The target is the lysozyme inhibitor LprI-like N-terminal domain-containing protein from Acinetobacter.

Target sequence: MMKKSLLILTLAMSSEIYAAQICAKSANSFEATECLDKEVKRLRTELNTIYKKVYKQTEARKELDTAQKSWSNYKDQQCGDFVSVDSGYSPSTMIFNLDCQVTLLKQRIEFLKSL

Starting nanobody binder (both chains numbered sequentially): QVQLVESGGGPVEAGGSLRLSCAASGRTSSIKAIAWFRQAPGKEREFLSVLYVGFEFTSIADSVKGRFTMSRDPAKITVYLQMNGLKPEDTAVYYCAALTSFGSFFELDEEDIDDWGQGTQVTVSS

Structure prediction before any mutation:
């Protein structure tokens, strides 16, 4: 039971650490970084689009703005500060930062779409 | 909030060189990156370069790659833009910009910038 749970966790963590699925076929770390960078840019545009839609539809604009700023700060702490220390400021830090951002951007977009 | 002060602009002959400096003050611990933009008369601001203070990473726009390089003083939050082979088309107001949130790394849009400097004029004569 415990060995099976640990194995499942290890495989899931390995999958989640690897470059986003769209970038999985990159030939090297530089190509993976460029691919992830483009994906972050695309997702930030998508987030801005859905955010503006929700902003226009709600009467709770101040509350939405406060929540979005808090989420953005959380993203920077988790994907920036945490990742940098956890990776030991290695050459892979930028890939981990970008991959973390892709994950959190997708989650935030899906949540805003549900409103 | 971060305050940014550009210096080193001025007139220069075509083919010449200038080094711009950007000194940051205020809440400098929040800075993730410092970037250079420029705005030529009648044009939109154009991204030139970005340096991330927590990485050894810089990105330079294709339009100036090979002529412009970016560096920093590791002892303080001061970044430089070395401009070589200057052309009349490089005449613009040059802005230093600070980023306090992460986004894409290779190219920034004006909307991504949290704090701007006042700008320094570069005028390239033929």
């Amino acid at each position: 039971m415990m060995k099976k749970s640990l194995l499942i966790l290890t495989l899931a963590m390995s999958s989640e650490i690897y470059a986003a699925q769209i970038c999985a076929k990159s030939a090297n770390s530089f190509e993976a970084t460029e691919c992830l960078d483009k994906e972050v840019k695309r997702l930030r545009t998508e987030l801005n689009t859905i955010y503006k839609k929700v902003y226009k539809q709600t009467e709770a604009r101040k509350e939405l703005d406060t929540a979005q700023k808090s989420w953005s700060n959380y993203k920077d702490q988790q994907c920036g500060d945490f990742v940098s220390v956890d990776s030991g400021y290695s050459p892979s830090t930028m890939i981990f930062n970008l991959d973390c951002q892709v994950t959190l951007l997708k989650q935030r977009i899906e949540f805003l779409k549900s409103l | 909030q971060v305050q940014l002060v550009e210096s080193g602009g001025g007139p220069v002959e075509a083919g010449g060189s200038l080094r711009l400096s950007c000194a940051a003050s205020g809440r400098t611990s929040s800075i993730k990156a410092i970037a250079w933009f420029r705005q030529a008369p009648g044009k939109e601001r154009e991204f030139l370069s970005v340096l991330y203070v927590g990485f050894e990473f810089t990105s330079i726009a294709d339009s100036v790659k090979g002529r412009f390089t970016m560096s920093r003083d590791p002892a303080k939050i001061t970044v430089y833009l070395q401009m070589n082979g200057l052309k009349p088309e490089d005449t613009a107001v040059y802005y230093c910009a600070a980023l306090t949130s992460f986004g894409s790394f290779f190219e920034l849009d004006e909307e991504d910038i949290d704090d701007w400097g006042q700008g320094t004029q570069v005028t390239v004569s033929s």

All structures and outcomes here come from computational predictions assessed at the binding interface, not from measurements.

## Round 1: F102I

Q: In the binder's CDR3 loop, F102 rests against target D76 and G80 and makes backbone hydrogen bonds with target R44, K75 and D76. Does F102I improve predicted binding over the starting design?

A: No, predicted binding declines sharply. I102 loses all those contacts and makes only a backbone hydrogen bond with target Q101. Nearby contacts shift too, and binder D109 loses its salt bridge to target K41. Isoleucine branches right beside the backbone, which may unseat the loop.

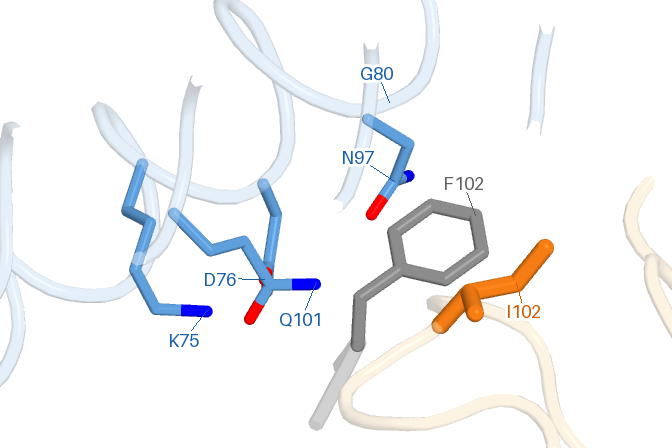
F102I is shown near target K75, D76, G80 and Q101, with the old side chain gray, the new one orange and target residues blue. Each close-up shows one of several predicted models, with close polar atoms joined by dashes; a bond that most other predictions lack is treated as absent in the text.

## Round 2: F57I/F102I

Q: Binder F57, in CDR2, touches target M94, while binder F102 lies against target D76 and G80. Could F57I/F102I boost affinity?

A: No, it is predicted to reduce binding greatly, and no reliable bound arrangement emerges. F102I was already very costly alone, so the effect of F57I is unclear.

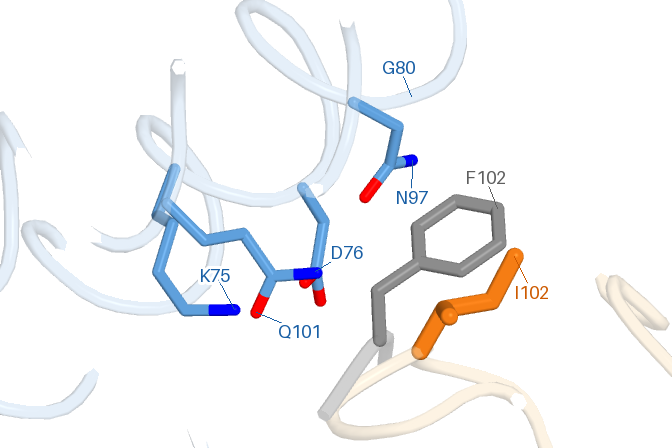
F102I is shown near target K75, D76 and G80.

## Round 3: F105K

Q: Binder F105, in CDR3, nestles against target M94, N97 and L98 and makes a backbone hydrogen bond with target D37. Would F105K tighten or loosen the modelled grip?

A: Loosen it, by a lot. The model cannot place the binder with confidence. Methionine and leucine offer a greasy surface that probably suits a nonpolar ring much better than a charged lysine.

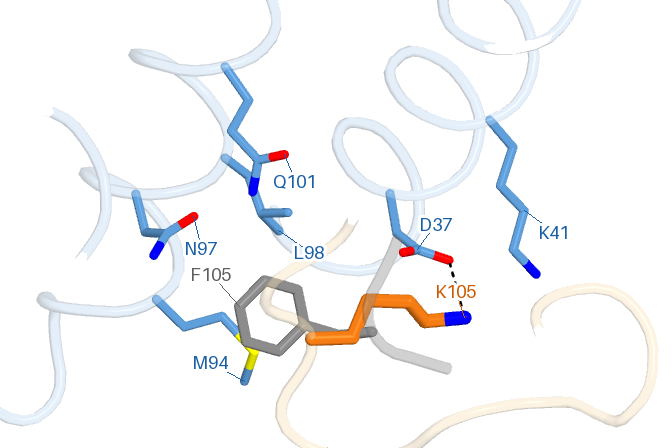
F105K is shown near target D37, M94, N97 and L98.

## Round 4: S104M

Q: Binder S104, also in CDR3, touches target K41. Does the S104M version bind better in the predictions?

A: No, predicted binding falls steeply, leaving no trustworthy complex to inspect. One possibility is that the long methionine finds too little room where the loop meets the target's helices.

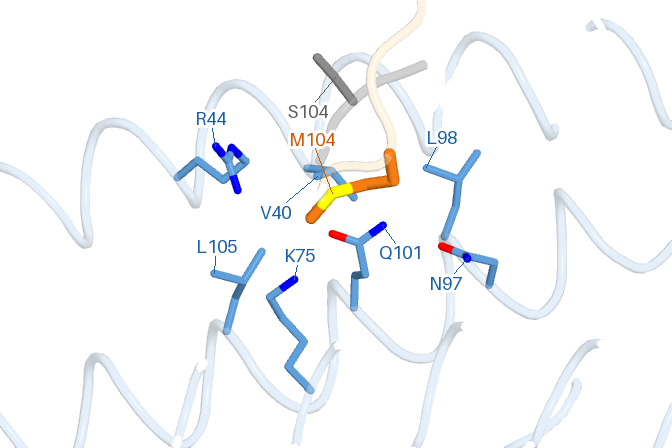
S104M is laid onto the earlier design's pose, near target V40, R44, L98 and Q101.

## Round 5: F102N

Q: Binder F102 combines ring contact at target D76 and G80 with backbone hydrogen bonds. Could the smaller, polar side chain of F102N boost affinity?

A: No, it is expected to reduce binding. N102 keeps the backbone bonds with target R44, K75 and D76 but loses the packing, and binder S101 loses its hydrogen bond to target D76. The backbone bonds alone apparently cannot make up for the missing bulk.

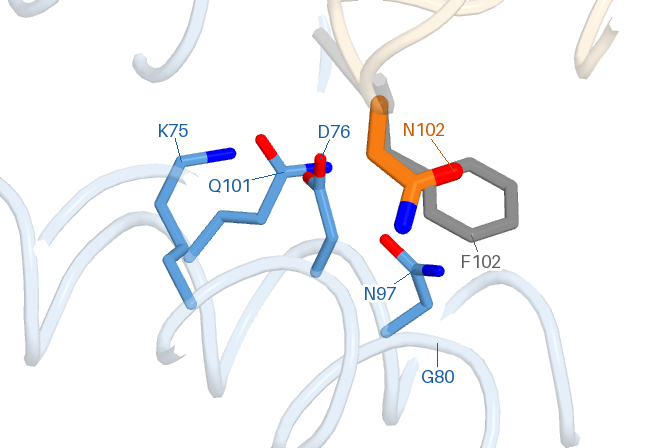
F102N is shown near target K75, D76 and G80.

## Round 6: F55V/F102L

Q: Binder F55, in CDR2, leans on target T93 and M94, and binder F102 on target D76 and G80. Would F55V/F102L tighten or loosen the modelled grip?

A: Neither, likely, so the starting design stays. V55 touches only T93. L102 keeps backbone bonds with target K75 and D76 and fits against target D76, C79 and Q101. Binder S101 loses its bond to D76, but binder G54 and S104 gain contacts with target S84 and D37, respectively. Leucine branches farther from the backbone than isoleucine and may replace the ring more easily, though the paired mutations could offset each other.

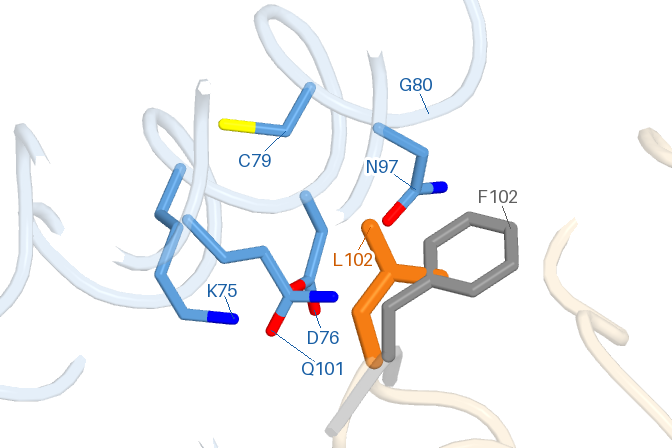
F102L is shown near target K75, D76, C79 and Q101.

## Round 7: G103S

Q: Binder G103, in CDR3, has no side chain and makes only a backbone hydrogen bond with target Q101. Does G103S improve predicted binding?

A: Yes, predicted binding improves, and G103S is carried forward. S103 keeps the Q101 bond and now both touches and hydrogen-bonds to target R44. A compact hydroxyl group seems well placed to meet the arginine. The gain comes even though binder K32, in CDR1, loses its salt bridge to target D81.

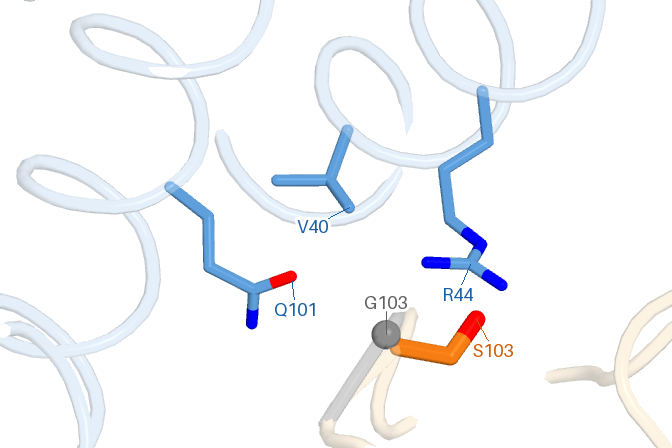
G103S is shown near target V40, R44 and Q101.

## Round 8: S103Q

Q: Binder S103 now engages target R44 and, through a backbone bond, target Q101. Could S103Q boost affinity beyond the best design so far?

A: No, it likely reduces computed binding. Q103 makes the same contacts, so they do not explain the decline. A longer, more flexible side chain may simply cost more to hold in place.

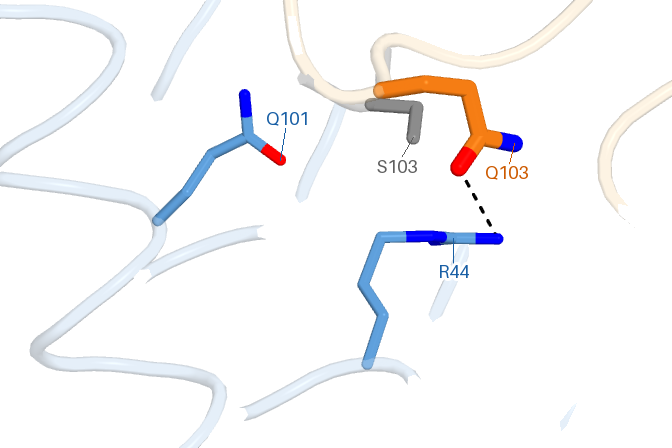
S103Q is shown near target R44 and Q101.

## Round 9: Y52W/F102Y

Q: Binder Y52, in CDR2, has no consistent contact with the target, whereas binder F102 covers target D76 and G80. Would Y52W/F102Y tighten or loosen the modelled grip?

A: Tighten it, and both mutations join G103S in the best design so far. W52 also makes no lasting contact. Y102 preserves the ring packing and the backbone bonds with target K75 and D76, though not R44, and binder S104 picks up contact with target K41. A flat ring plausibly suits the surface left open by glycine at target position 80. The contacts do not clearly explain the gain, however, and neither mutation can be credited alone.

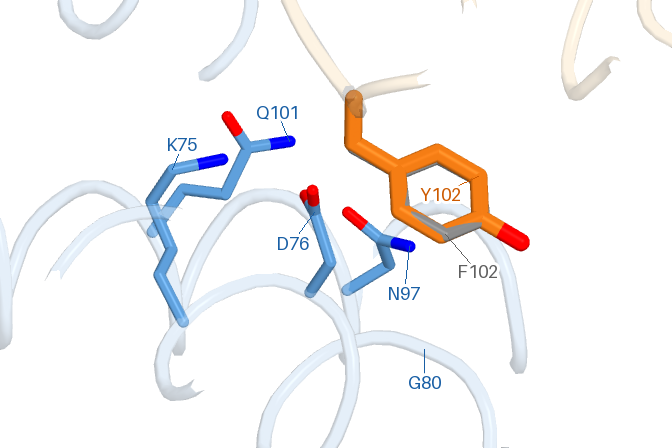
F102Y is shown near target K75, D76 and G80.

## Round 10: Y102S

Q: Binder Y102 lays its ring over target D76 and G80. Compared with the best design so far, does Y102S improve predicted binding?

A: No, predicted binding drops heavily. S102 hydrogen-bonds to target D76 and makes backbone bonds with target R44 and D76, but the packing is gone. Binder S101 loses its bond to D76, and binder S103 no longer sits snugly against R44. The ring probably helps seat its neighbours too.

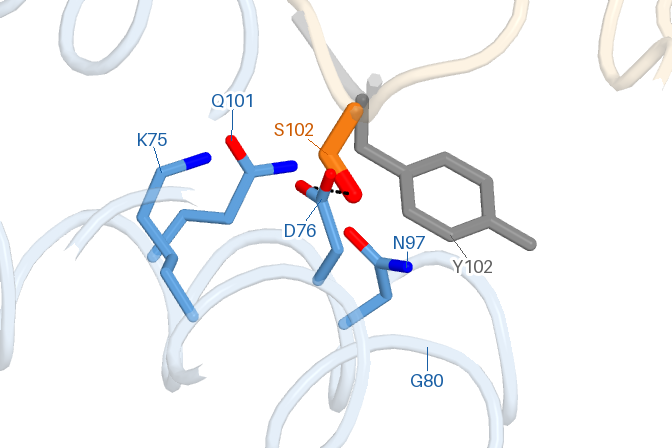
Y102S is shown near target K75, D76 and G80.

## Round 11: S103T/S104T

Q: Binder S103 hydrogen-bonds to target R44, and binder S104 touches target K41. Could S103T/S104T, which adds a methyl group to each, boost affinity?

A: No, predicted binding stays about level, and the serines are kept. T103 still touches R44 and keeps the backbone bond with target Q101, but loses the hydrogen bond to R44. T104 spreads across target D37, V40 and K41. The extra packing may balance the lost bond.

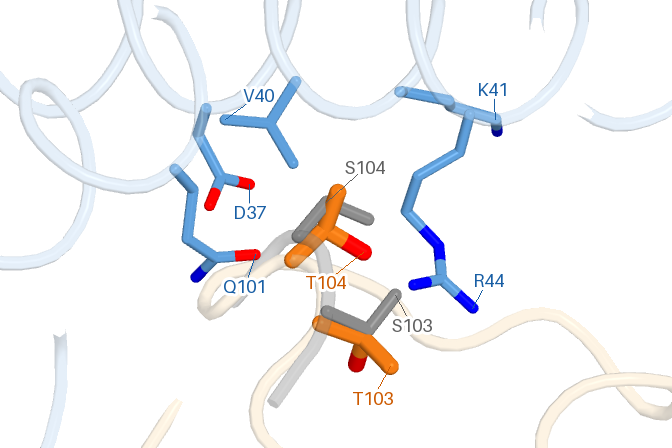
S103T and S104T are shown near target D37, V40, K41 and R44.

## Round 12: Y102V/F105W

Q: Binder Y102 meets target D76 and G80, and binder F105 meets target M94, N97 and L98. Would Y102V/F105W tighten or loosen the modelled grip?

A: Loosen it greatly, with no dependable binding mode predicted. Valine shares isoleucine's branching beside the backbone, and tryptophan may be too large for its site. Either or both could be responsible.

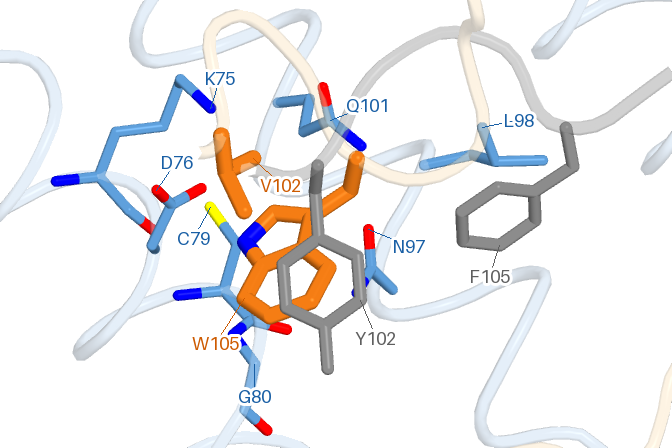
F105W and Y102V are laid onto the earlier design's pose, near target D76, G80, N97 and L98.

## Round 13: Y102N

Q: Besides its ring contacts, binder Y102 makes backbone hydrogen bonds with target K75 and D76. Does the Y102N version bind better in the predictions?

A: No, predicted binding is much weaker. N102 keeps the D76 backbone bond and adds a hydrogen bond to target N97, but gives up the K75 bond and the packing. Binder S101 and S103 lose the same contacts as with Y102S. Again, a new polar bond seems a poor trade for a broad side chain.

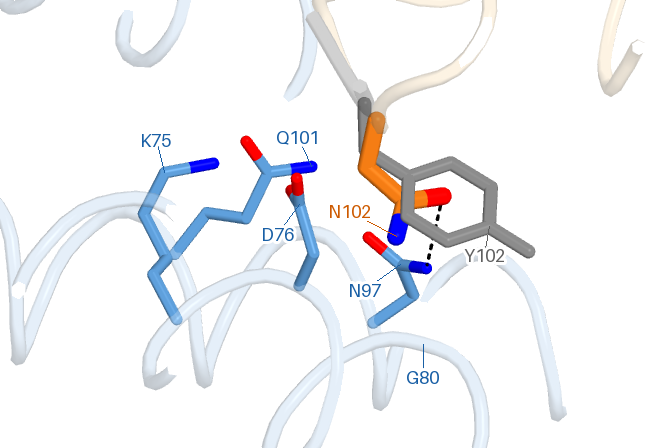
Y102N is shown near target K75, D76, G80 and N97.

## Round 14: F105Y

Q: The ring of binder F105 sits against target M94, N97 and L98. Could adding a hydroxyl through F105Y boost affinity?

A: No, it is predicted to reduce binding. Y105 keeps the existing contacts and even adds a hydrogen bond to target N97, so the contacts alone do not account for the result. Stripping water from a hydroxyl in this largely nonpolar spot may cost more than the bond repays.

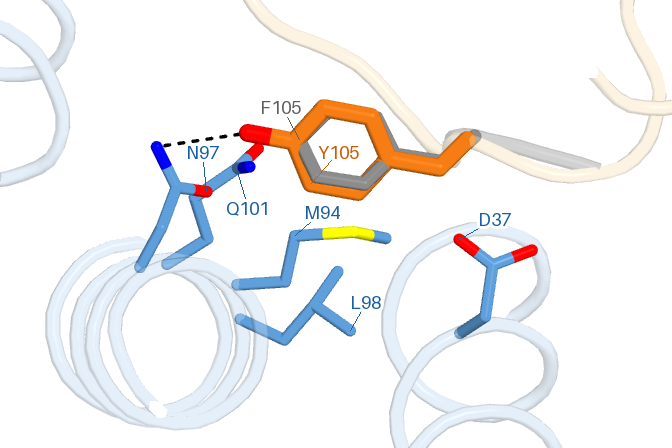
F105Y is shown near target M94, N97 and L98.

## Round 15: F57V/F105Y

Q: Binder F57 and F105 both touch target M94. Would F57V/F105Y tighten or loosen the modelled grip?

A: Loosen it considerably. V57 still reaches M94, and Y105 again bonds to target N97. Binder F106 shifts from target F30 to M94, binder S104 shifts from target K41 to D37, and binder K32 regains its salt bridge to target D81. The decline is larger than with F105Y alone, suggesting that F57V adds a cost, perhaps because valine covers M94 less fully.

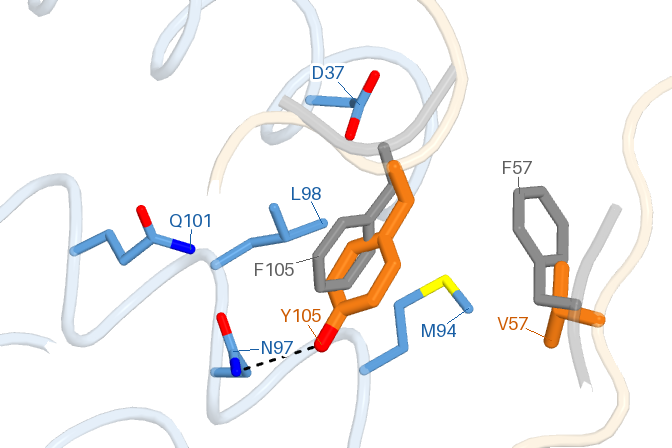
F105Y, from the F57V/F105Y variant, is shown near target M94, N97 and L98.

## Round 16: F106Y

Q: Binder F106, in CDR3, lies along target F30, T33, E34 and D37, with a backbone hydrogen bond to D37. Does F106Y improve predicted binding?

A: No, predicted binding is on a par, and F106 stays. Y106 loses contact with F30 but keeps the rest. This helical stretch is more polar than the site of binder F105, which may explain why it tolerates a hydroxyl.

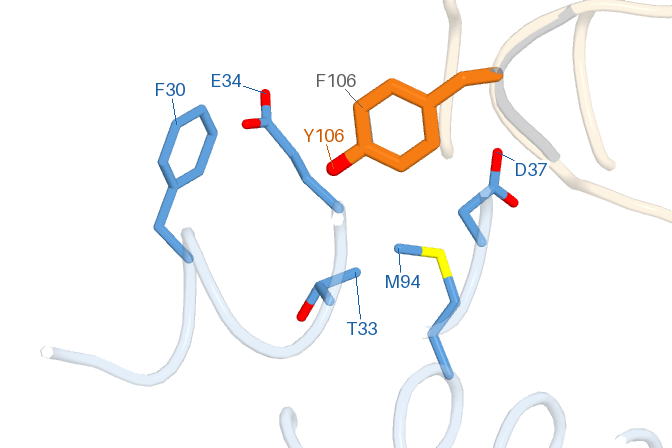
F106Y is shown near target F30, T33, E34 and D37.

## Round 17: Y102L/S103F

Q: Binder Y102 rests on target D76 and G80, and its neighbour S103 hydrogen-bonds to target R44. Could Y102L/S103F boost affinity?

A: No, computed binding is greatly reduced. L102 touches only G80 and loses the backbone bonds with target K75 and D76. F103 keeps the backbone bond with target Q101 and lies against R44 without hydrogen-bonding to it, while binder S104 loses contact with target K41. Since leucine was tolerated in round 6, the bulky F103 may be displacing the loop, but neither mutation is isolated here.

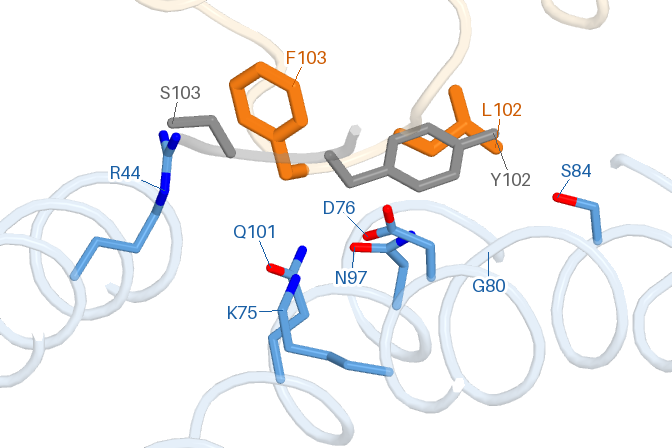
Y102L and S103F are shown near target R44, K75, D76 and G80.

## The resulting design

The best design overall comes from round 9 and carries Y52W/F102Y/G103S. It is predicted to bind far better than the starting nanobody, with a confidently modelled interface.

Final sequence: QVQLVESGGGPVEAGGSLRLSCAASGRTSSIKAIAWFRQAPGKEREFLSVLWVGFEFTSIADSVKGRFTMSRDPAKITVYLQMNGLKPEDTAVYYCAALTSYSSFFELDEEDIDDWGQGTQVTVSS

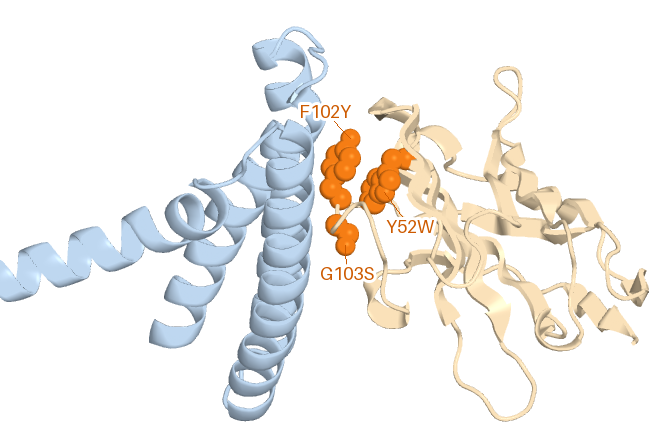
The whole final complex is shown with the target pale blue, the binder pale orange and the side chains that differ from the start as orange spheres.

## What this target wants

The predictions favor a CDR3 that seats large side chains against the target's helices, with small residues between them. Binder position 102 does best with tyrosine or phenylalanine over target D76 and G80. Leucine held level in one pairing, whereas every design with serine, asparagine, isoleucine or valine there fared worse. Position 105 favors phenylalanine against target M94, N97 and L98, and position 106 accepts phenylalanine or tyrosine along target T33, E34 and D37.

Between the rings, the predictions favor serine at binder position 103, where it hydrogen-bonds to target R44, and a small residue at 104. Threonines at both are tolerated. Around this core, the best design keeps binder F55 and F57 against target M94, binder S101 bonded to target S72 and D76, and salt bridges from binder D109 and D112 to target K41 and R44. Its W52 has no demonstrated role of its own.

The predictions argue against long or bulky side chains at binder positions 103 and 104, a charge or hydroxyl at 105, and probably a smaller side chain at 57. Above all, they discourage trading a well-seated ring for an extra hydrogen bond.